How does a helix get a grip on a surface made of strands and loops? The site on our target, an invasion associated locus B family protein from Pedomonas, mixed small residues and prolines with exposed backbone and scattered charges. A binder had to cover the nonpolar patches while making up for the water it stripped from the polar ones.

The target had this sequence: MPHFRALFAPPAPNMVALGLTACALLMAAPTAKAKEAIGAYGDWAAFRDEAEGKCYIVSPPSQTRASARNIRRGAAALSVGVWPGKKIDGQVYAEVGFNMDAGKPVTLKVGSRSFTLLPDGESAWAENGGADETIVGALRRGSTAEVSSTSTRGTQVTDRYSLKGFSAALDAARRACSGKNGAKNGG

We began with a two-helix minibinder of 63 residues: QKSASEENLELFYEMLSSFQKKFIKRLQKAAADDDDDDDEFEYILMQLEQMEEFFQSLLEALQ

The predicted pose of the binder on its target:
Amino acid sequence: MPHFRALFAPPAPNMVALGLTACALLMAAPTAKAKEAIGAYGDWAAFRDEAEGKCYIVSPPSQTRASARNIRRGAAALSVGVWPGKKIDGQVYAEVGFNMDAGKPVTLKVGSRSFTLLPDGESAWAENGGADETIVGALRRGSTAEVSSTSTRGTQVTDRYSLKGFSAALDAARRACSGKNGAKNGG
Amino acid sequence: QKSASEENLELFYEMLSSFQKKFIKRLQKAAADDDDDDDEFEYILMQLEQMEEFFQSLLEALQ
Repeated sequence: MPHFRALFAPPAPNMVALGLTACALLMAAPTAKAKEAIGAYGDWAAFRDEAEGKCYIVSPPSQTRASARNIRRGAAALSVGVWPGKKIDGQVYAEVGFNMDAGKPVTLKVGSRSFTLLPDGESAWAENGGADETIVGALRRGSTAEVSSTSTRGTQVTDRYSLKGFSAALDAARRACSGKNGAKNGG
Repeated sequence: QKSASEENLELFYEMLSSFQKKFIKRLQKAAADDDDDDDEFEYILMQLEQMEEFFQSLLEALQ
């Protein structure tokens, strides 16, 4: 349902009439075992999934560029997961919304830094925990990130993400799932 | 004295506003450039649809 369309479609004077509609607030009852939002932090949201014992932060792309204009894709996102029961305190992954060509690189760029992600279907992951830690460090210090990937049809797609609020969101997720006071990494 | 729920909604609307500004700027550019208006609008509207799903899911999770 296109309820949110009104939030993103302000009137353009003398252009194709974009319908203005009020923000559609759905009064859906929260499910106790589904994920729960911890909050929004700049351009990042933090969630708790108590059933799986994890938290994660997520941001949608602020811009996408593609080598073909009419690509069809599912939702894209950049995420960092926190799984205290698995001793994972920052697992980086990207969702691209299409099946990726496993023979092509997936690149995460943050400023002048470039990192390789390993594609697996529609998701791409850092190679290991050391890579996760290095990438998270770069993300905390950067302003934007770009994920570049190639579909099984050869379409090259670059999604851009704002990192505004990344650190605050990650800190909130770590506090919620690790049971920490949130100031653990004061240095 | 704001509750945590009120703070979360305010921060949600700040995030939504941030993304709305980016998309409005792209729409205004597409309107000013007559070369590819239809194709650019369709591309932007597809991205807006994906954003609508994300923010709707976030709002539901904050309730």

All the structures and binding effects that follow came from computer prediction, and none from the bench. A script chose the binder's mutations, and each mutant was built on and compared with the best design up to that point, which I will call the template.

## Mutant 1

In comparison to the starting design, the binder carrying F19M, A31Q and E49R showed a predicted loss of affinity. It could not be placed reliably on the target. In the first helix, Phe19 had rested against the target's Asp43, Pro60 and Ser62, while Ala31 and Glu49 had no steady partners. Losing the ring was the likeliest cause, though not an isolated one. The mutations were dropped.

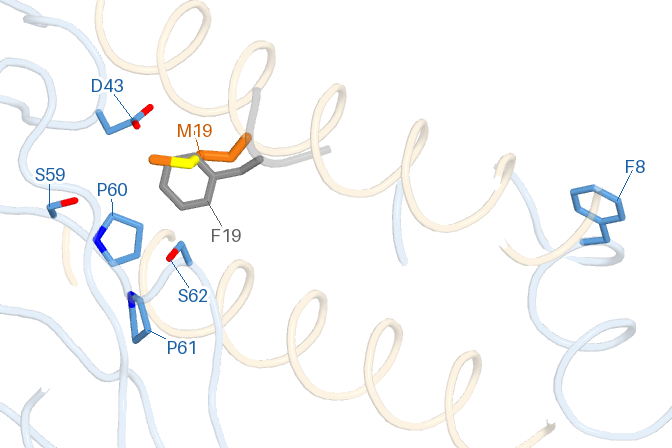
F19M near target Asp43, Pro60 and Ser62, with the old side chain gray, the new one orange and target residues blue. Only one of the repeated predictions is pictured each time, with dashes for its possible hydrogen bonds; some don't hold up in repeat predictions, and the text doesn't count them.

## Mutant 2

Here F23Y and Y43F raised predicted binding greatly. Phe23 had only grazed the target's Ser62; Tyr23 settled against it and hydrogen-bonded to the backbone of target Pro61. On the second helix, Tyr43 had touched target Thr64, and Phe43 reached Arg69 and Ile71 as well.

So one ring gained a hydroxyl that found a partner, and the other shed one and spread across more nonpolar surface. Either could have helped, and the binder also shifted, trading contacts elsewhere. This became the template.

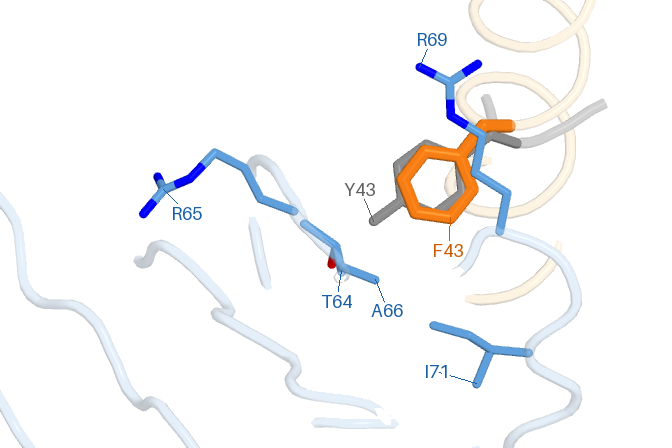
Y43F beside target Thr64, Arg69 and Ile71.

## Mutant 3

In the Q28Y mutant, predicted recognition of the target was far poorer. Neither side chain at this first-helix position made steady contact. Yet the binder moved, losing its Ser18 hydrogen bond to target Asp43, its Glu40 salt bridge to target Arg69 and its Asn8 contact with target Ala37. Why it moved was unclear, and the template stood.

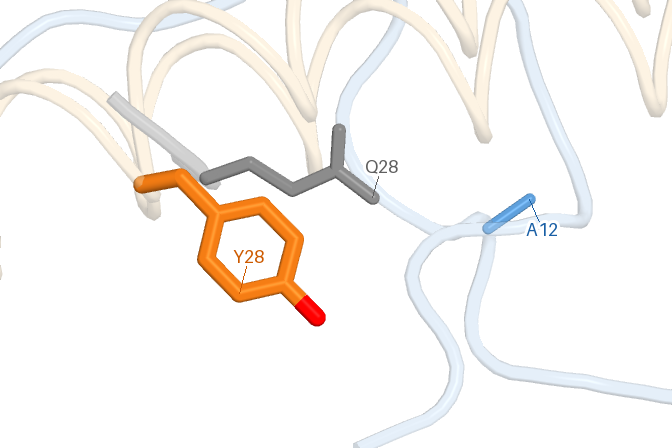
Q28Y with target Ala12.

## Mutant 4

M15W and F19Y sent predicted binding sharply down, with no dependable model of the complex. Met15 had lain along the target's Asp43, Trp44 and Ala45, one helical turn from Phe19. Both replacements were larger, so crowding of a snug patch was plausible. Neither was kept.

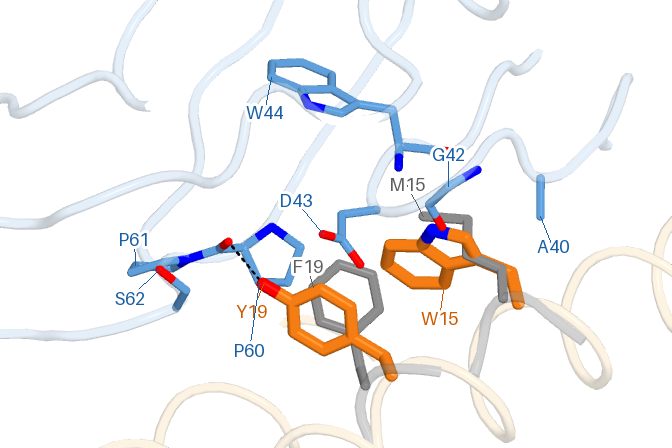
M15W and F19Y near target Asp43, Trp44, Pro60 and Ser62.

## Mutant 5

Against the template, the binder carrying F54R showed a large loss of predicted affinity, and no convincing placement. From the second helix, Phe54 had covered the target's Val58, Pro60 and Ala77. Those nonpolar residues offered nothing to offset a buried charge, which probably explained the loss. Phe54 stayed.

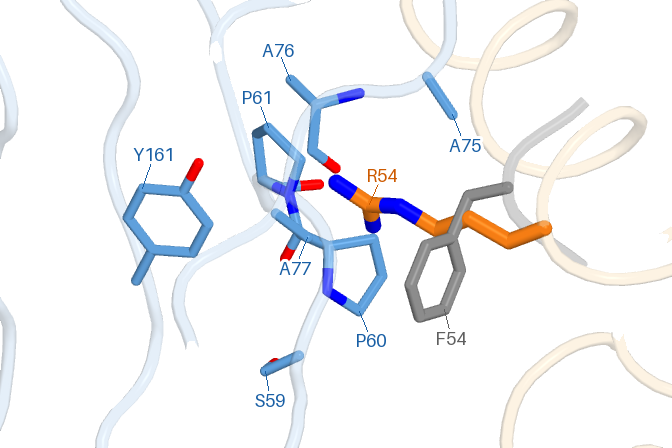
F54R, overlaid on the earlier pose, near target Pro60 and Ala77.

## Mutant 6

L59A lowered predicted binding steeply and left the binder's position uncertain. Leu59, late in the second helix, had no steady target contact, so the interface gave no explanation. Perhaps it helped hold the binder's own helices together. The leucine was retained.

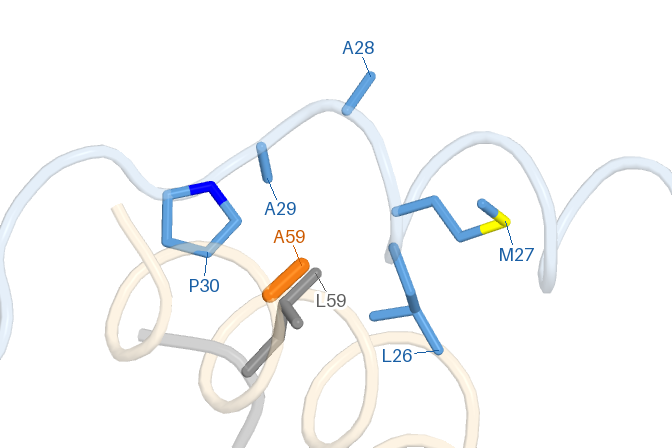
L59A, overlaid on the earlier pose, with target residues Leu26 through Pro30.

## Mutant 7

With F55I, modelled recognition was much poorer, and no reliable complex emerged. Phe55, in the second helix, had leaned on the target's Pro60. Aromatic faces sit well against proline rings, and a shorter, branched side chain may have been unable to take over, despite being hydrophobic. The template was unchanged.

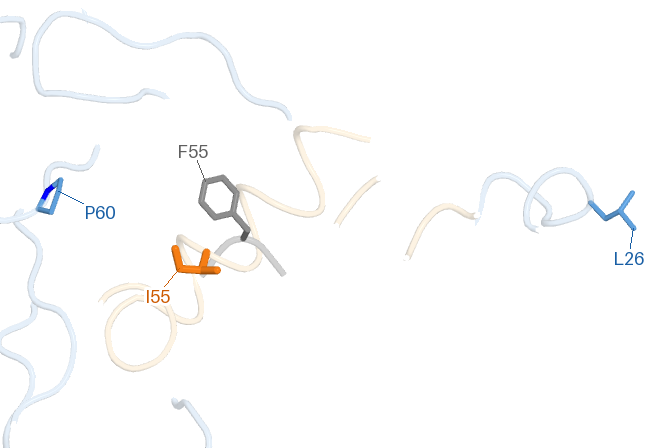
F55I with target Leu26 and Pro60.

## Mutant 8

With N8Y, Y23P and Q63N on the binder, predicted binding was far down, and the placement became unreliable. Asn8 had touched target Ala37, and the terminal Gln63 had touched target Thr31. Proline at 23 removed the hydroxyl that bonded to target Pro61 and was also likely to kink the first helix. That made it the leading suspect, but all three mutations were discarded.

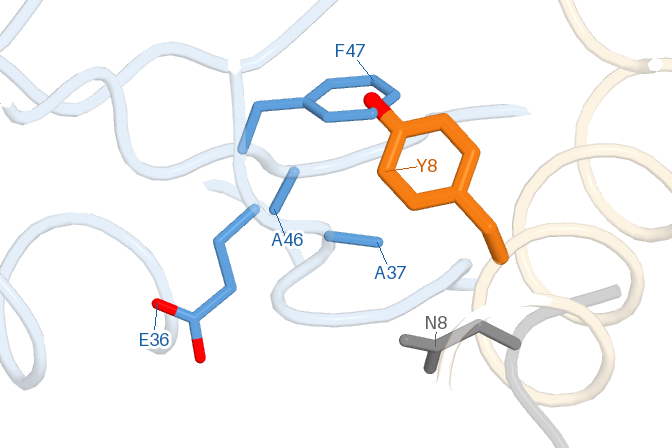
N8Y, overlaid on the earlier pose, near target Glu36, Ala37 and Phe47.

## Mutant 9

Compared with the template, the binder carrying F12M and F43L suffered a large predicted loss of affinity. Met12 still met the target's Phe47, as Phe12 had. Leu43, however, only brushed target Arg69, where the ring had spanned Thr64, Arg69 and Ile71. The binder shifted and its Glu40 lost the salt bridge to Arg69. The contacts pointed toward position 43, without proving it, and neither mutation was kept.

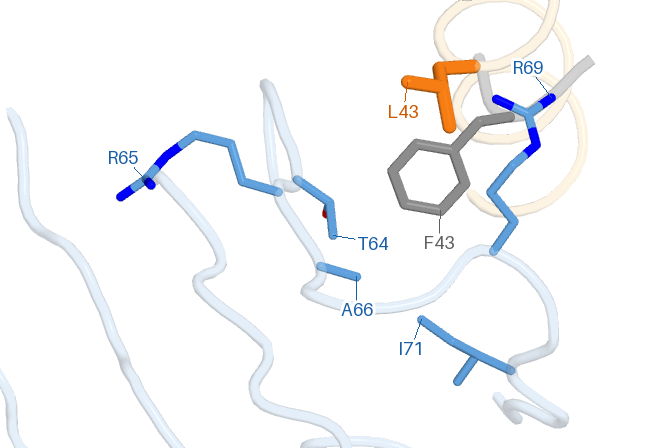
F43L beside target Thr64, Arg69 and Ile71.

## Mutant 10

Together, N8Y, L16I and L27M lowered predicted binding heavily, leaving no trustworthy structure of the complex. Of these first-helix residues, only Asn8 had a steady target contact, with Ala37. Tyrosine may have been too bulky there, but it never appeared alone, and the leucines may have supported the fold. The template stayed.

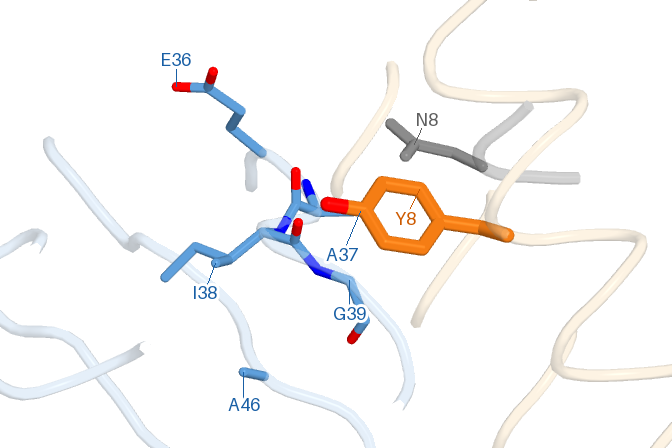
N8Y, overlaid on the earlier pose, with target residues Glu36 through Gly39.

## Mutant 11

In the mutant with S18N and F55V, predicted recognition was far poorer, and the binder found no well-defined position. Ser18 had hydrogen-bonded to target Asp43, and asparagine may have fitted that geometry less well. Valine, like isoleucine before it, took away the ring that lay against target Pro60, which might have sufficed. Both were dropped.

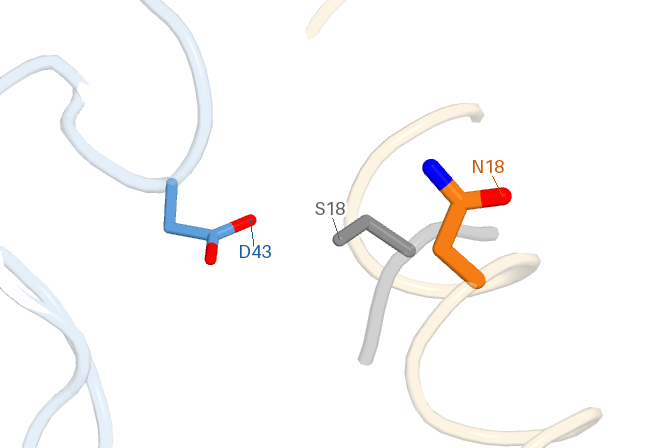
S18N, overlaid on the earlier pose, beside target Asp43.

## Mutant 12

D39E moved predicted binding up. Near the start of the second helix, Asp39 had scarcely reached the target's Arg69, whereas Glu39 formed a salt bridge with it. The charge was the same, so the extra methylene presumably supplied the reach. Although the binder shifted and its Leu62 left target Phe47, this became the template.

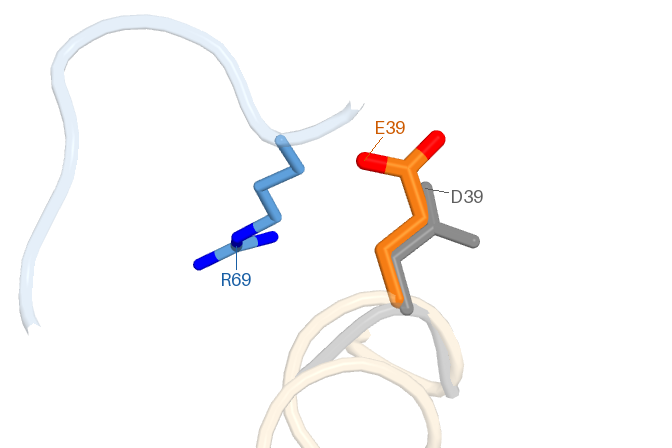
D39E beside target Arg69, with the old binder overlaid on the new pose.

## Mutant 13

Relative to that template, the binder carrying Q50N showed a large predicted loss of affinity and could not be positioned with confidence. Gln50, midway along the second helix, had rested against the target's Arg73. A shorter amide may have reached that loop less easily in this setting. Glutamine stayed.

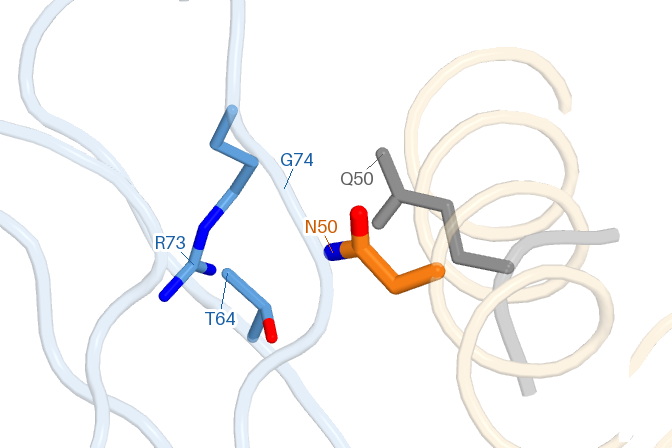
Q50N near target Thr64, Arg73 and Gly74.

## Mutant 14

Here L9I, R26Q and M51V raised predicted binding. Position 9 remained out of steady contact. Gln26 did what Arg26 had done, bonding to the target's Ser62 backbone and touching its Gln63, so the charge looked dispensable. Val51 fitted against target Pro60, which Met51 had only skimmed.

As the binder shifted, its Phe19 picked up target Pro61, while its Met15 left target Ala40 and its Gln47 lost a hydrogen bond to the target's Thr64 backbone. Closer packing around the prolines was a possible reason for the gain. All three mutations entered the template.

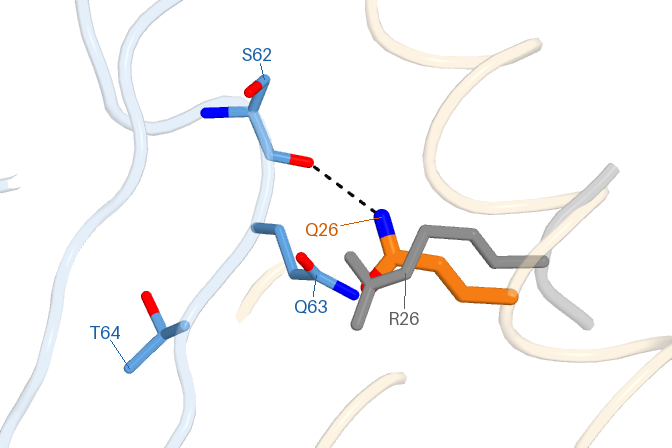
R26Q beside target Ser62, Gln63 and Thr64.

## Mutant 15

In the mutant with A4E, F12I and E53K, modelled recognition was better. Phe12 had by now been lying across the target's Ala37, Gly39, Ala40 and Ala45; Ile12 instead met its Phe47. Neither Glu4 nor Lys53 made steady contact, and Glu53 had only grazed target Phe4.

The binder resettled, bringing its Asn8 onto target Ala37 and its Gln50 onto target Arg73 and Gly74. That new seating may have mattered more than any single side chain. This became the template.

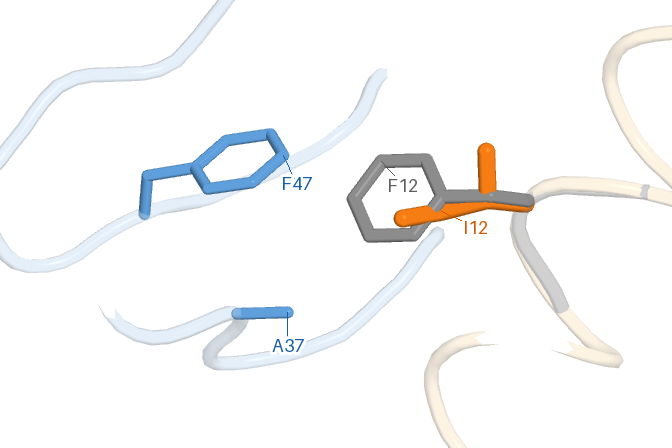
F12I near target Ala37 and Phe47, with the old binder overlaid on the new pose.

## Mutant 16

Y13R, E49L and A61E left predicted binding about flat. Positions 13 and 49 had no steady target partners before or after. Near the binder's C-terminus, Glu61 made a salt bridge to target Lys35, which Ala61 had hardly touched. An exposed ion pair competes with water and may have earned little, or the other mutations may have offset it. None was adopted.

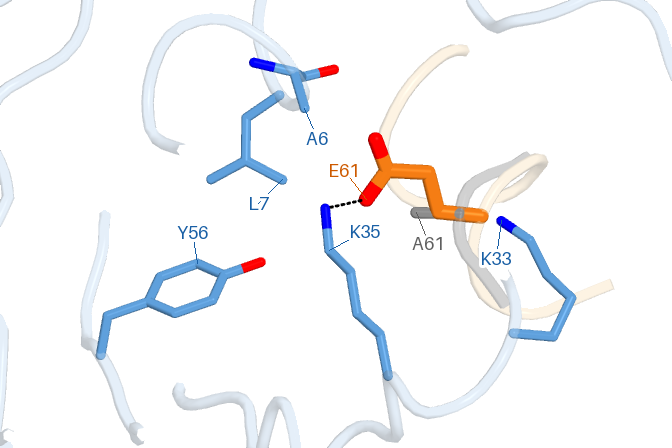
A61E near target Lys33 and Lys35, with the old binder overlaid on the new pose.

## Mutant 17

In comparison to the template, the binder carrying L11A, E49L and Q50N showed essentially no change in predicted affinity. Position 11 only brushed target Ala40 either way, and position 49 stayed clear. Asn50 kept a hydrogen bond to the target's Arg73 backbone, but lost glutamine's bond to Ala75 and its packing against Arg73 and Gly74.

Notice that Q50N had been very costly in mutant 13. Its price evidently depended on the surrounding sequence, in a way the contacts did not explain. The template stayed.

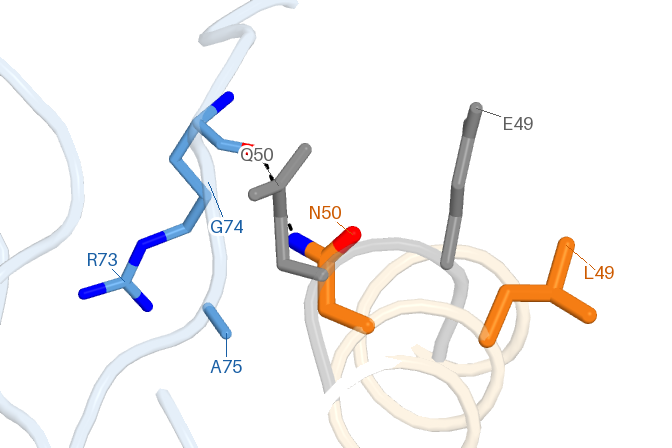
Q50N and E49L with target Arg73, Gly74 and Ala75.

## Mutant 18

Here L11T, Q47T and A61D lowered predicted binding. Thr11 sat closer to target Ala40 than leucine had. Thr47 still touched target Thr64 but lacked glutamine's hydrogen bond to target Arg73. Asp61 merely skimmed target Ala37 and Phe47, without the Lys35 salt bridge that glutamate had made.

The binder shifted and gained some contacts, including its Gln26 bonding to the target's Thr64 backbone, but its Asn8 let go of target Ala37 and its Met15 of target Ala45. The losses apparently outweighed the gains, and the mutations were dropped.

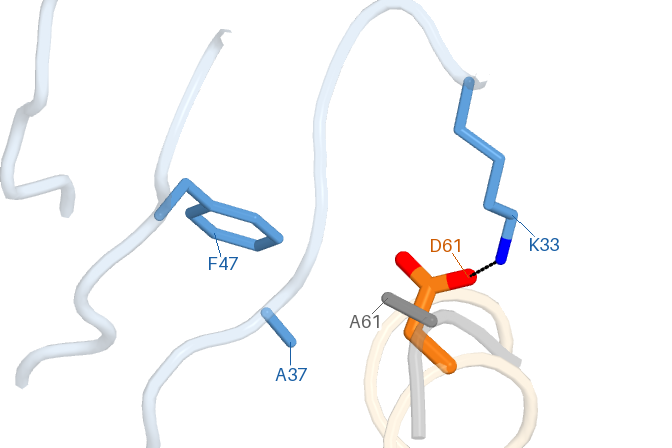
A61D near target Lys33, Ala37 and Phe47, with the old binder overlaid on the new pose.

## The final design and its site

The best design was mutant 15, which carried A4E, L9I, F12I, F23Y, R26Q, D39E, Y43F, M51V and E53K. It had a confidently modelled interface and was predicted to bind far better than the start.

Its sequence was: QKSESEENIELIYEMLSSFQKKYIKQLQKAAADDDDDDEEFEFILMQLEQVEKFFQSLLEALQ

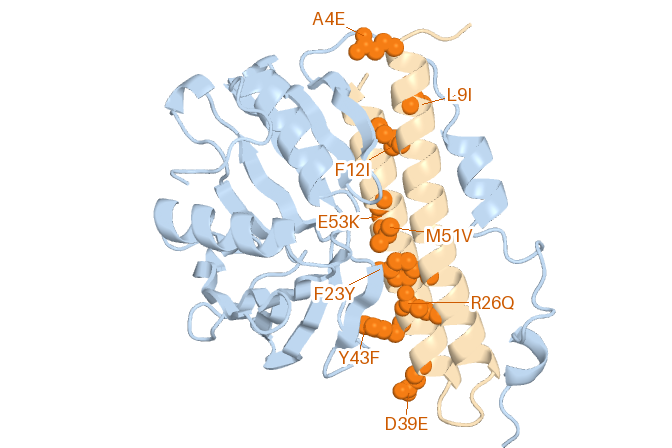
The whole final complex, with the target pale blue, the binder pale orange and side chains that differ from the start as orange spheres.

So what did this target want? The predictions favored a nonpolar center around its Pro60, supplied by the binder's Phe19, Phe54, Phe55 and compact Val51. They favored another ring, Phe43, over the target's Thr64, Ala66 and Arg69. Aliphatic side chains covered the rest, with Met15 along target Asp43 to Ala45, and Ile12, Leu58 and Leu62 around target Phe47.

Around that center, the favored designs offered polar groups to the target's backbone: Asn8 to Ala37, Tyr23 to Pro61, Gln26 to Ser62, and Gln50 to Arg73 and Ala75. The binder's Ser18 and Lys22 paired with target Asp43, and its Gln47 with target Arg73. The target's Arg69 suited a glutamate, with Glu39 forming the bridge when introduced and Glu40 holding it in the final model.

The predictions argued against a charge at binder position 54 and branched replacements for Phe55. Less directly, they argued against losing the rings at 19 and 43, adding bulk at 8 or 15, and putting proline in the first helix. They also discouraged treating residues outside the interface as free to change, since mutating either Gln28 or Leu59 alone cost much of the predicted binding.